The target is nucleoside 2-deoxyribosyltransferase, possibly a single domain of it. The structures here are computed models, and whether a change raises, lowers or preserves binding was likewise judged by computation, not by experiment.

Target sequence: MTTFKPRVFISGPMTGIEYFNYPAFHHAAYQLEAEFSIISPAHRDNGMPLQPPSAGSEKPWTYYMRDSLRKLMEADCIFMLPGWETSRGAQIEHHLAELLDIKVINPNILGGSDEDS

Starting binder, 83 residues: MSKKFIAAALFIYQLVVKEDGSDAKEIKKKIKKAIKKALKKVGGDPKALKKALKEFYKESKDFTEEDEEEVMELLEEVEEEEQ

A model of the two together, with the target as the first chain:
């Protein structure tokens, strides 16, 4: 009867990657949107994808981290993109999720159903 | 390096929860709960956490001396409660 989707925050490396790694965020969102409402730095509040920012218009990283935490406080879980282990921002977001008791979801959970059919 | 990211997370958390309109007592409770989790992540070493917090504070322009002092005072309160 009632269909509601838990909110998932997508976290991963952005700095130094082509297009700020937005394609990886968009791809993950596409895989997750069947079960989750998407929260992502590469998406608008309504779930529509964003264009990556122009070079040279960056703000202090604490600005982005404060924005991330506000979004994390609305999330039910967090999904970590590949490469997050070497990204300062993604590592801080992982620590923030732990401070908030936000569950880390595993990509294998989503992919396993394709194998079983 | 991990301790620096834990310190960063604490200060960011402090800033955001203070914006949320909760009364001062509830804000203090939320920050102390986060400090307890951060202490666990540094192996229960309050000296290590204090050092990381001071180092992060020096690197950031987003925080006042009052913000740093508040976190330090709350950390000391947590230490006393866990004895």
């Amino acid at each position: 009867m009632t269909t509601f989707k838990p909110r998932v925050f997508i976290s991963g490396p952005m700095t130094g990657i082509e297009y700020f790694n937005y394609p990886a965020f968009h791809h993950a969102a596409y895989q997750l949107e069947a079960e989750f409402s998407i929260i992502s730095p590469a998406h608008r509040d309504n779930g529509m994808p964003l264009q990556p920012p122009s070079a040279g218009s960056e703000k202090p990283w604490t600005y982005y981290m404060r924005d991330s935490l506000r979004k994390l406080m609305e999330a039910d879980c967090i999904f970590m993109l590949p490469g997050w282990e070497t990204s300062r921002g993604a590592q801080i977001e992982h620590h923030l999720a732990e401070l908030l008791d936000i569950k880390v979801i595993n990509p294998n959970i989503l992919g396993g159903s394709d194998e079983d059919s | 390096m991990s301790k620096k990211f834990i310190a960063a997370a604490l200060f960011i958390y402090q800033l955001v929860v203070k914006e949320d309109g909760s009364d001062a007592k509830e804000i203090k409770k939320k920050i102390k709960k986060a400090i307890k989790k951060a202490l666990k992540k540094v192996g229960g070493d309050p000296k290590a956490l204090k050092k990381a917090l001071k180092e992060f504070y020096k690197e950031s322009k987003d925080f006042t001396e009052e913000d740093e002092e508040e976190v330090m005072e709350l950390l000391e309160e947590v230490e006393e409660e866990e004895q």

## F to N at position 5

Position 5 of the binder lies near the start of helix 1. What happens when its aromatic F5 is replaced by the smaller, polar N?

The mutant scores above the starting design and becomes the best design so far. In the starting model, F5 packs against R88, Q91 and I92 of the target. N5 keeps the contact with I92 and gains a hydrogen bond to Q91, while the binder's L15 loses its packing on R66. A likely reason is that a polar side chain suits polar Q91, enough to make up for the lost ring.

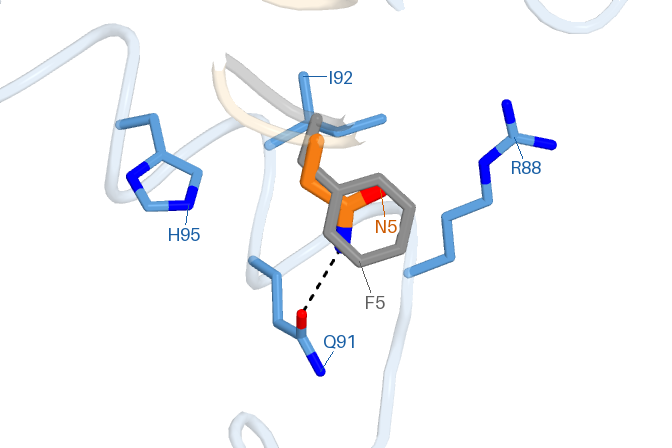
F to N at position 5, with the old side chain in gray, the new one in orange and target residues R88, Q91, I92 and H95 in blue. These views use one predicted model apiece and draw its polar contacts as dashes; the text goes by what most predictions agree on, which may be fewer bonds.

## V to L at position 17

V17, in the second half of helix 1, has no steady contact with the target. Does adding a little length, with L, change anything?

Computed binding goes up, and L17 is carried forward. The new side chain just reaches the target's M73, and elsewhere the binder's D20 forms a salt bridge with R70. Perhaps the longer hydrophobic side chain helps by coming within reach of hydrophobic M73, though the touch is light and the D20 salt bridge may matter as much.

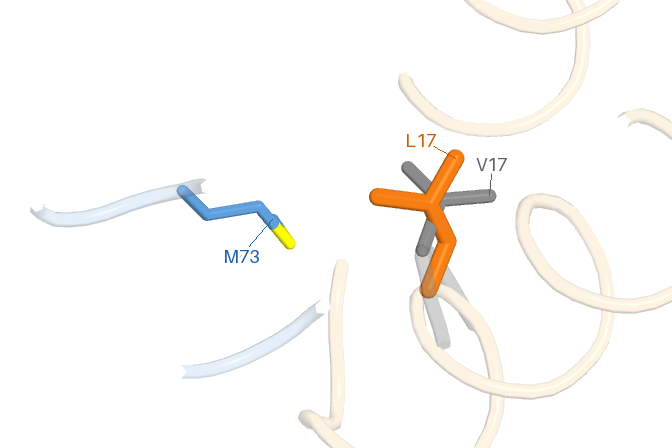
V to L at position 17, near target residue M73.

## S to T at position 2

S2 sits in the loop before helix 1. What does one extra methyl group do here, when S becomes T?

The mutation is predicted to be neutral, so S2 stays. Both side chains only graze Q91 and H95 of the target. The binder's K41 now also packs against E98, with no visible benefit. The two residues are close in size and polarity, which probably explains why so little changes.

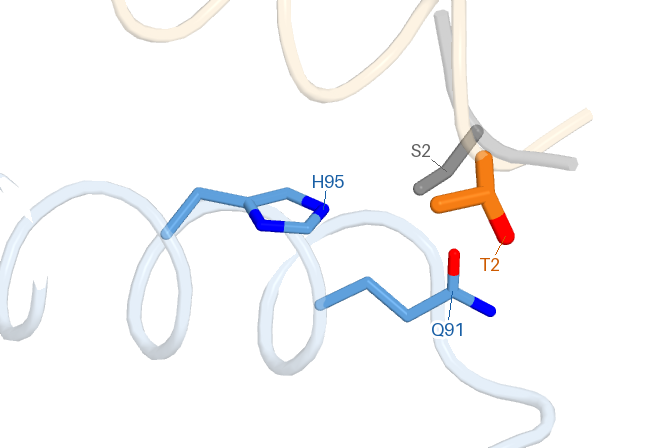
S to T at position 2, beside target residues Q91 and H95.

## K to A at position 41

K41 is on helix 2. How much is lost if its long, charged side chain is cut back to the methyl group of A?

The mutant scores level with the best design so far, and K41 is kept. Before the change, K41 packs on the target's H95 and forms a salt bridge with E98; A41 makes no steady contact at all. The binder's M1 now packs on W84, which may offset some of the loss. The inference is that this salt bridge adds little to predicted binding.

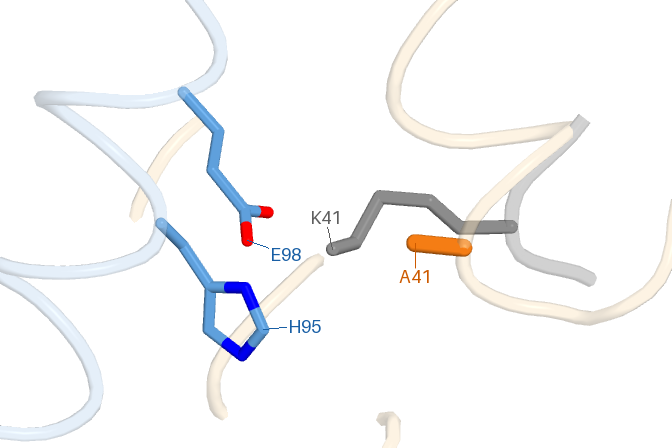
K to A at position 41, with target residues H95 and E98.

## E to K at position 19

E19 lies toward the end of helix 1. What follows when its negative charge is swapped for a positive one?

The mutation is predicted to be deleterious, and E19 stays. E19 forms salt bridges with R66 and R70 of the target and also packs on R66. K19 has none of these contacts and places a positive charge close to R70. Like charges repel, so the reversal is the probable cause.

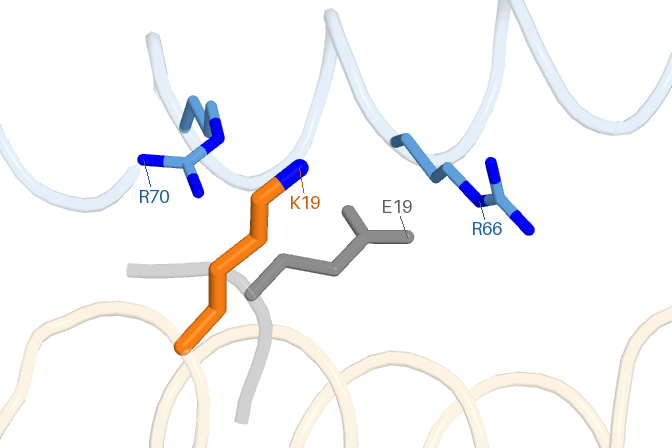
E to K at position 19, facing target residues R66 and R70.

## I to N at position 6

I6 is next to N5 on helix 1. Could a polar N serve here as well?

Computed binding goes down, and I6 is retained. I6 packs against the target's H95, whereas N6 only grazes it. N is smaller and more polar than I, so the likely loss is one of hydrophobic packing. The polar residue that scores well at position 5 does not carry over to its neighbor.

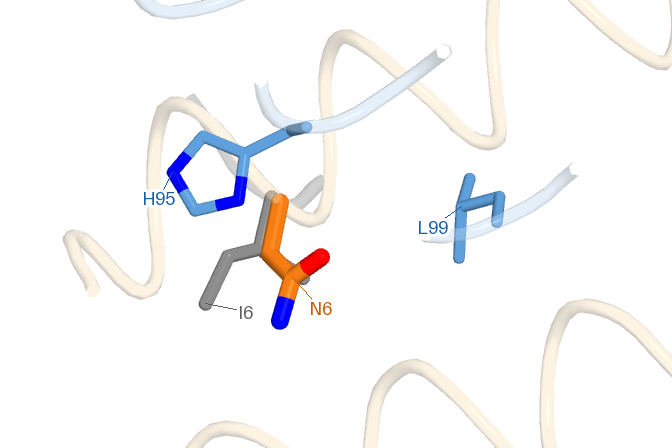
I to N at position 6, near target residues H95 and L99.

## I to Y at position 12

I12 is in the middle of helix 1, packed on W61, M65 and L69 of the target. What does a larger, aromatic Y do in its place?

The mutant scores above the best design so far and replaces it. Y12 keeps its packing on M65 and L69 and gains R66, while giving up W61. Around it, the binder's L10 now packs on L99, Y13 moves from L69 to L96, and V16 moves from L69 to M73; K33 loses a salt bridge with D101. A broad ring that can lie against both hydrophobic side chains and an arginine is a plausible reason for the gain.

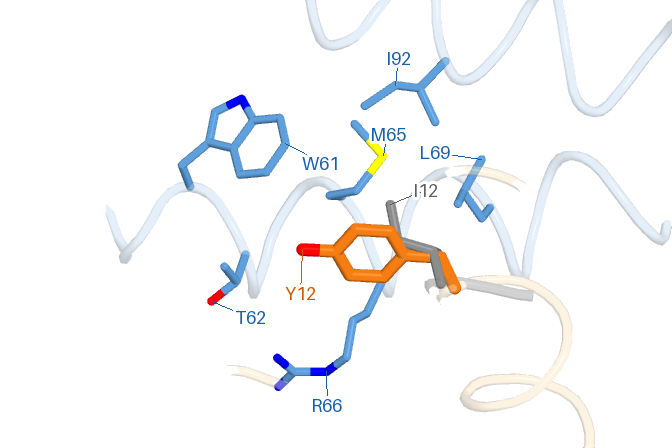
I to Y at position 12, with target residues W61, T62, M65, R66, L69 and I92.

## Y to Q at position 12

The same position is tested again, now starting from Y12. Can Q, which is polar and has no ring, take over?

It scores far below the best design so far, so Y12 stays. Q12 packs only on L69, losing M65 and R66, and the contact V16 picks up with L69 does not compensate. The likely explanation is that a polar side chain without a ring is a poor match for this largely hydrophobic patch of the target.

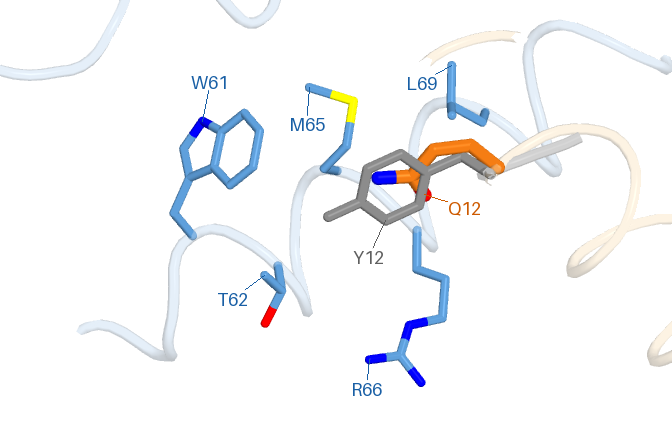
Y to Q at position 12, with target residues W61, T62, M65, R66 and L69.

## I to W at position 6 with V to E at position 16

Two mutations on helix 1 arrive together: I6 becomes the much larger W, and V16 becomes the negatively charged E. How does the pair fare?

Computed binding falls far below the best design so far, and neither mutation is kept. Beforehand, I6 packs on the target's H95, and V16 packs on R70 and M73. The model of the double mutant is too uncertain for its new contacts to be read, so they cannot explain the drop. Nor can the blame be divided between the two mutations, since neither is tested alone.

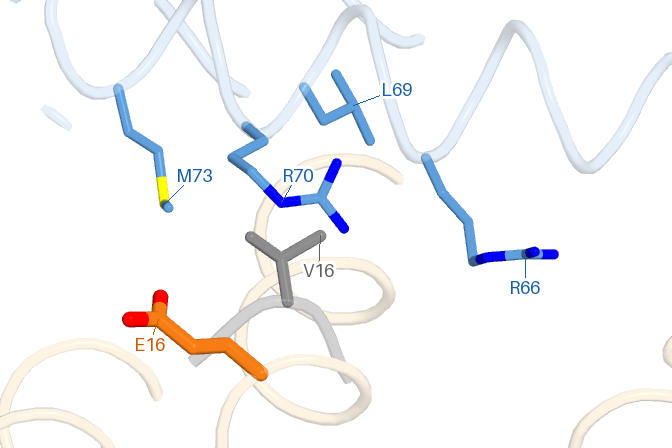
V to E at position 16, laid onto the earlier design's pose, with target residues R66, L69, R70 and M73.

## A to Y at position 38

A38, on helix 2, only grazes the target's L99. Does a large aromatic Y find more to hold?

The mutation is predicted to be neutral, and A38 is kept. Y38 still makes no more than a light touch on L99. Nearby contacts trade places: A34 starts to pack on L99, L10 stops doing so, and K41 loses its salt bridge with E98. The added size seems to gain no real hold on the target, which fits the unchanged score.

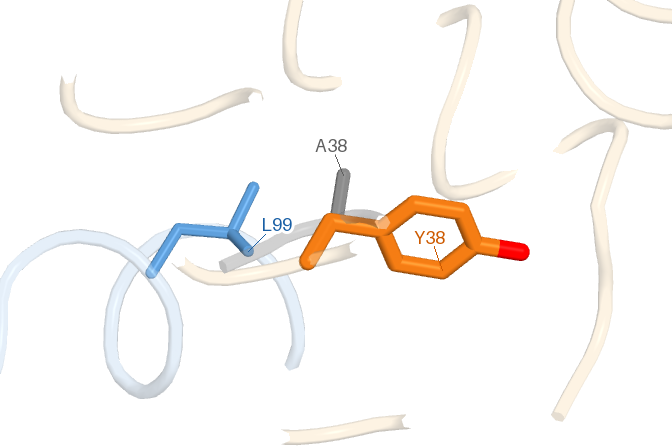
A to Y at position 38, near target residue L99.

## F to L at position 11 with V to I at position 16

Two hydrophobic swaps on helix 1 are made at once. F11 becomes the smaller L, and V16 becomes the slightly larger I. What does the pair do?

The mutant is predicted to be beneficial, and both mutations are carried forward. Position 11 has no steady target contact before or after. V16 packs on R70 and M73, and I16 keeps both while adding L69. Elsewhere, the binder's E59 forms a salt bridge with R88. The extra packing by I16 may contribute, but the mutations came together, so the gain can't be assigned to either one.

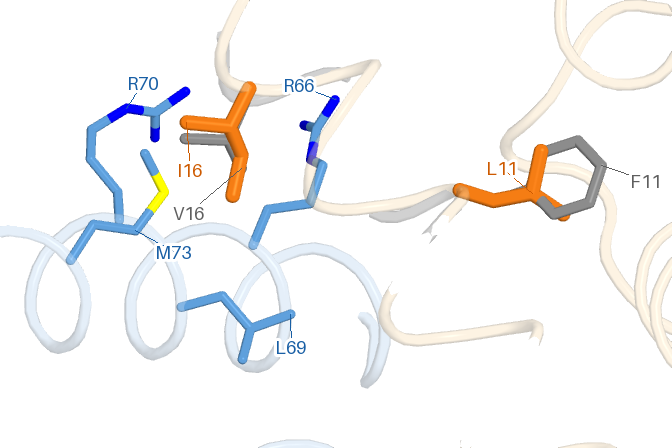
V to I at position 16 and F to L at position 11, with target residues R66, L69, R70 and M73.

## N to W at position 5

Position 5 returns, now holding N. What if it becomes aromatic again, this time as the larger W?

The mutant scores about the same as the best design so far, and N5 stays. W5 packs on R88, Q91 and I92 of the target but gives up N5's hydrogen bond to Q91, and the salt bridge between E59 and R88 is lost as well. Broader packing probably balances the missing polar contact. So the hydrogen bond isn't the only workable solution here, although F5 touched the same three residues and scored below N5 in the earlier background.

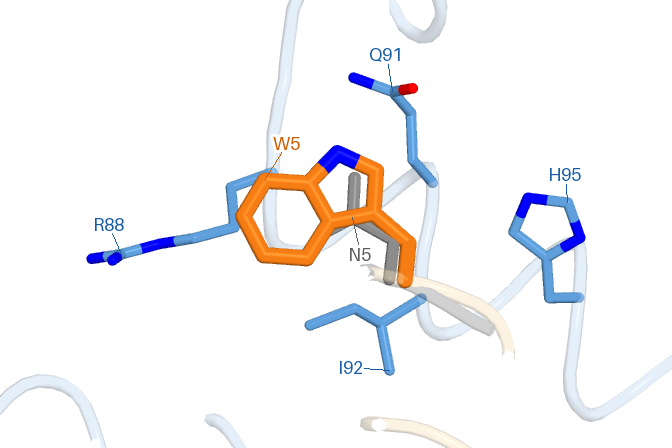
N to W at position 5, with target residues R88, Q91, I92 and H95.

## E to L at position 68

E68 sits on helix 4 and has no steady contact with the target. Does exchanging its charge for a hydrophobic side chain matter?

This one is predicted to be neutral, so E68 remains. L68 makes no steady target contact either. The binder's L17 now packs more firmly on M73, but that brings no computed gain. A position this far from the target probably has little direct say in binding.

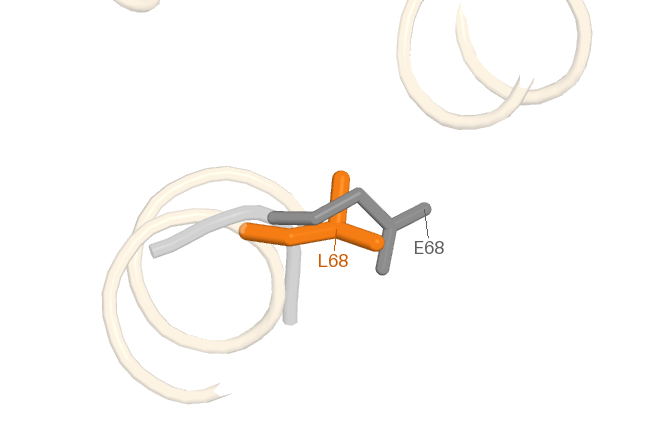
E to L at position 68, where no target residue is close enough to be drawn.

## L to F at position 17

L17 only grazes the target's M73. Would a bulkier, aromatic F do better?

Computed binding goes down, and L17 is kept. F17 actually packs on M73 more fully than L17 does, so the listed contacts don't explain the result. One possibility is that the larger ring fits less comfortably in its surroundings, but the model does not show this directly. More contact is not always a better score.

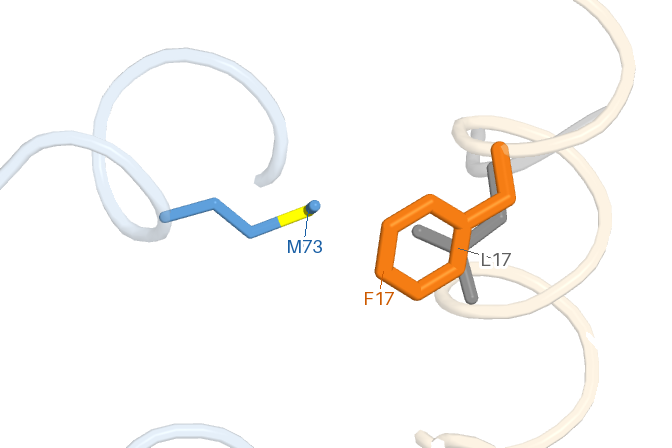
L to F at position 17, next to target residue M73.

## K to F at position 37

K37 is on helix 2, near the hydrophobic L99 and the acidic D101 of the target. Can F replace it?

The mutant scores far below the best design so far, and K37 stays. K37 packs on L99 and forms a salt bridge with D101. F37 keeps L99 and adds E98, but an uncharged ring cannot pair with D101. L10 also loses its packing on L99, and K41 loses its packing on H95. The missing positive charge is the most likely cause.

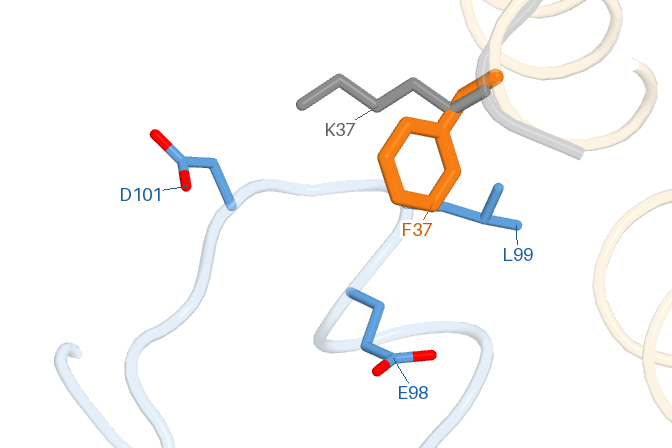
K to F at position 37, with target residues E98, L99 and D101.

## P to A at position 46 with M to I at position 72

This mutant changes P46 on helix 3 and M72 on helix 4, neither of which steadily contacts the target. Does the pair have any effect?

Its score matches that of the best design so far, so neither mutation is adopted. Both positions remain without steady target contacts. The one listed loss is K41's hydrogen bond to H95, which evidently costs little here. Distance from the target is the simplest reason for the flat result.

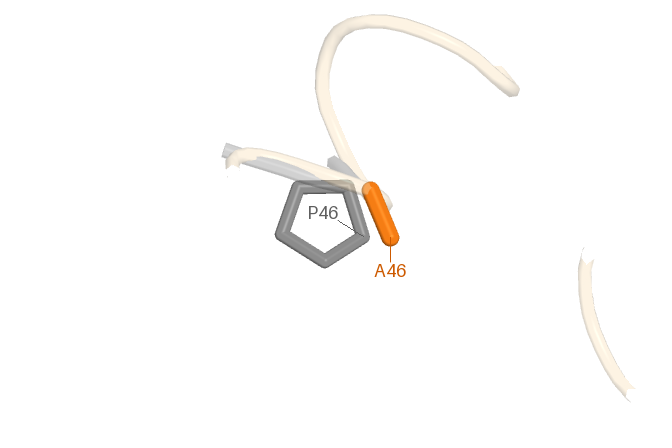
P to A at position 46, where no target residue is close enough to be drawn.

## M to I at position 72

Now M72 changes to I by itself, with P46 left in place. Is the outcome any different?

Again the prediction is neutral, and M72 is kept. I72 makes no steady contact with the target, just like M72. The binder's F56 gains packing on R88, without a computed benefit. Swapping one hydrophobic side chain for another away from the target would be expected to change little.

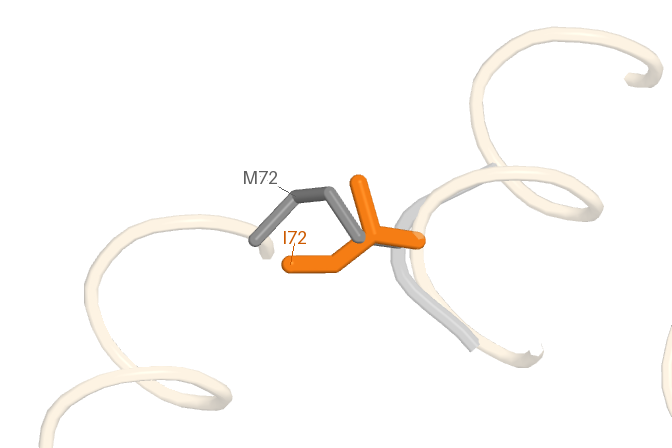
M to I at position 72, where no target residue is close enough to be drawn.

## F to Y at position 56

F56, on helix 3, lightly touches the target's R88. What does a hydroxyl group on its ring do?

Predicted binding holds steady, and F56 stays. Y56 lightly touches W61 and I92 in place of R88, and the salt bridge between E59 and R88 disappears. The two rings are similar in size, and neither has a firm grip on the target, which probably explains the small effect.

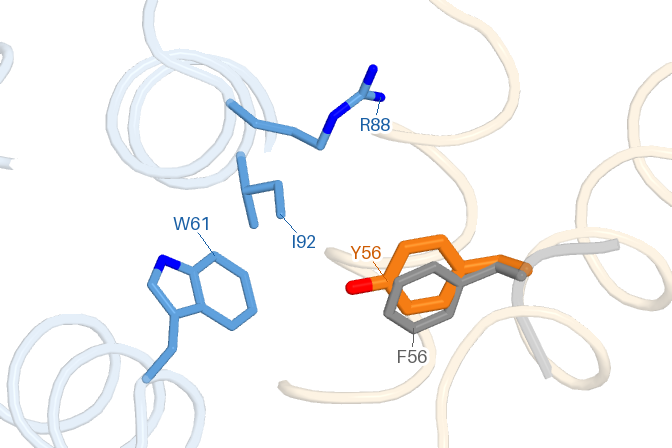
F to Y at position 56, with target residues W61, R88 and I92.

## A to K at position 8

A8 is a small residue on helix 1, packed on the target's I92. Can a long, positively charged K stand there instead?

The mutant scores below the best design so far, and A8 is retained. K8 still packs on I92, and N5 gains packing on H95. However, K41 loses both its hydrogen bond to H95 and its packing there, and E59 loses its salt bridge with R88. A likely reason is that a long charged side chain suits hydrophobic I92 less well than a small nonpolar one.

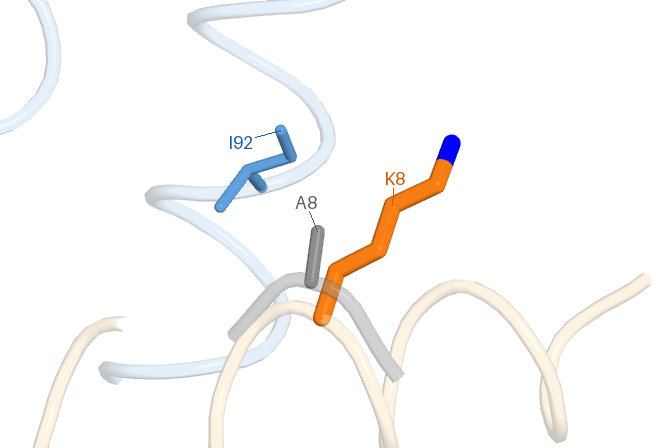
A to K at position 8, beside target residue I92.

## The final design

The overall best is the mutant that brought in L11 and I16. It also carries N5, Y12 and L17, and it is predicted to bind far better than the starting design.

Final sequence: MSKKNIAAALLYYQLILKEDGSDAKEIKKKIKKAIKKALKKVGGDPKALKKALKEFYKESKDFTEEDEEEVMELLEEVEEEEQ

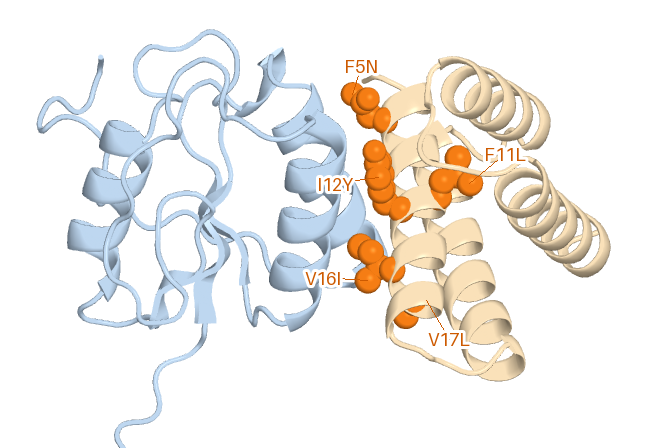
The whole final complex, with the target in pale blue, the binder in pale orange and the side chains that differ from the start as orange spheres.

## What does this target want from a binder?

The predictions favor a binder whose helix 1 carries most of the interface. At position 12 they favor a large aromatic: Y scores above I, and Q far below Y, against M65, R66 and L69 of the target. Position 6 favors hydrophobic I over polar N beside H95; W there was tried only alongside another mutation. Position 8 favors small A over charged K against I92.

Position 16 appears to suit a hydrophobic side chain near L69, R70 and M73, but both tests there were paired with other mutations, so this lesson is tentative. At position 17, L scores above both V and F, which suggests a side chain of middling size. Position 5 is more flexible: N scores above F, yet W matches N.

Charge matters where the target is charged. The predictions favor negative E19 facing R66 and R70, and positive K37 near D101. Not every salt bridge counts equally, though, since removing K41's side chain leaves the score unchanged. Mutations at positions 68 and 72, away from the target, also change little.

What to avoid, on these predictions, is a positive charge facing R66 and R70, a polar residue in place of the hydrophobic I6 or the aromatic Y12, and the loss of K37's charge. Extra bulk or extra contact is no guarantee of a better score, as F17 and Y38 show.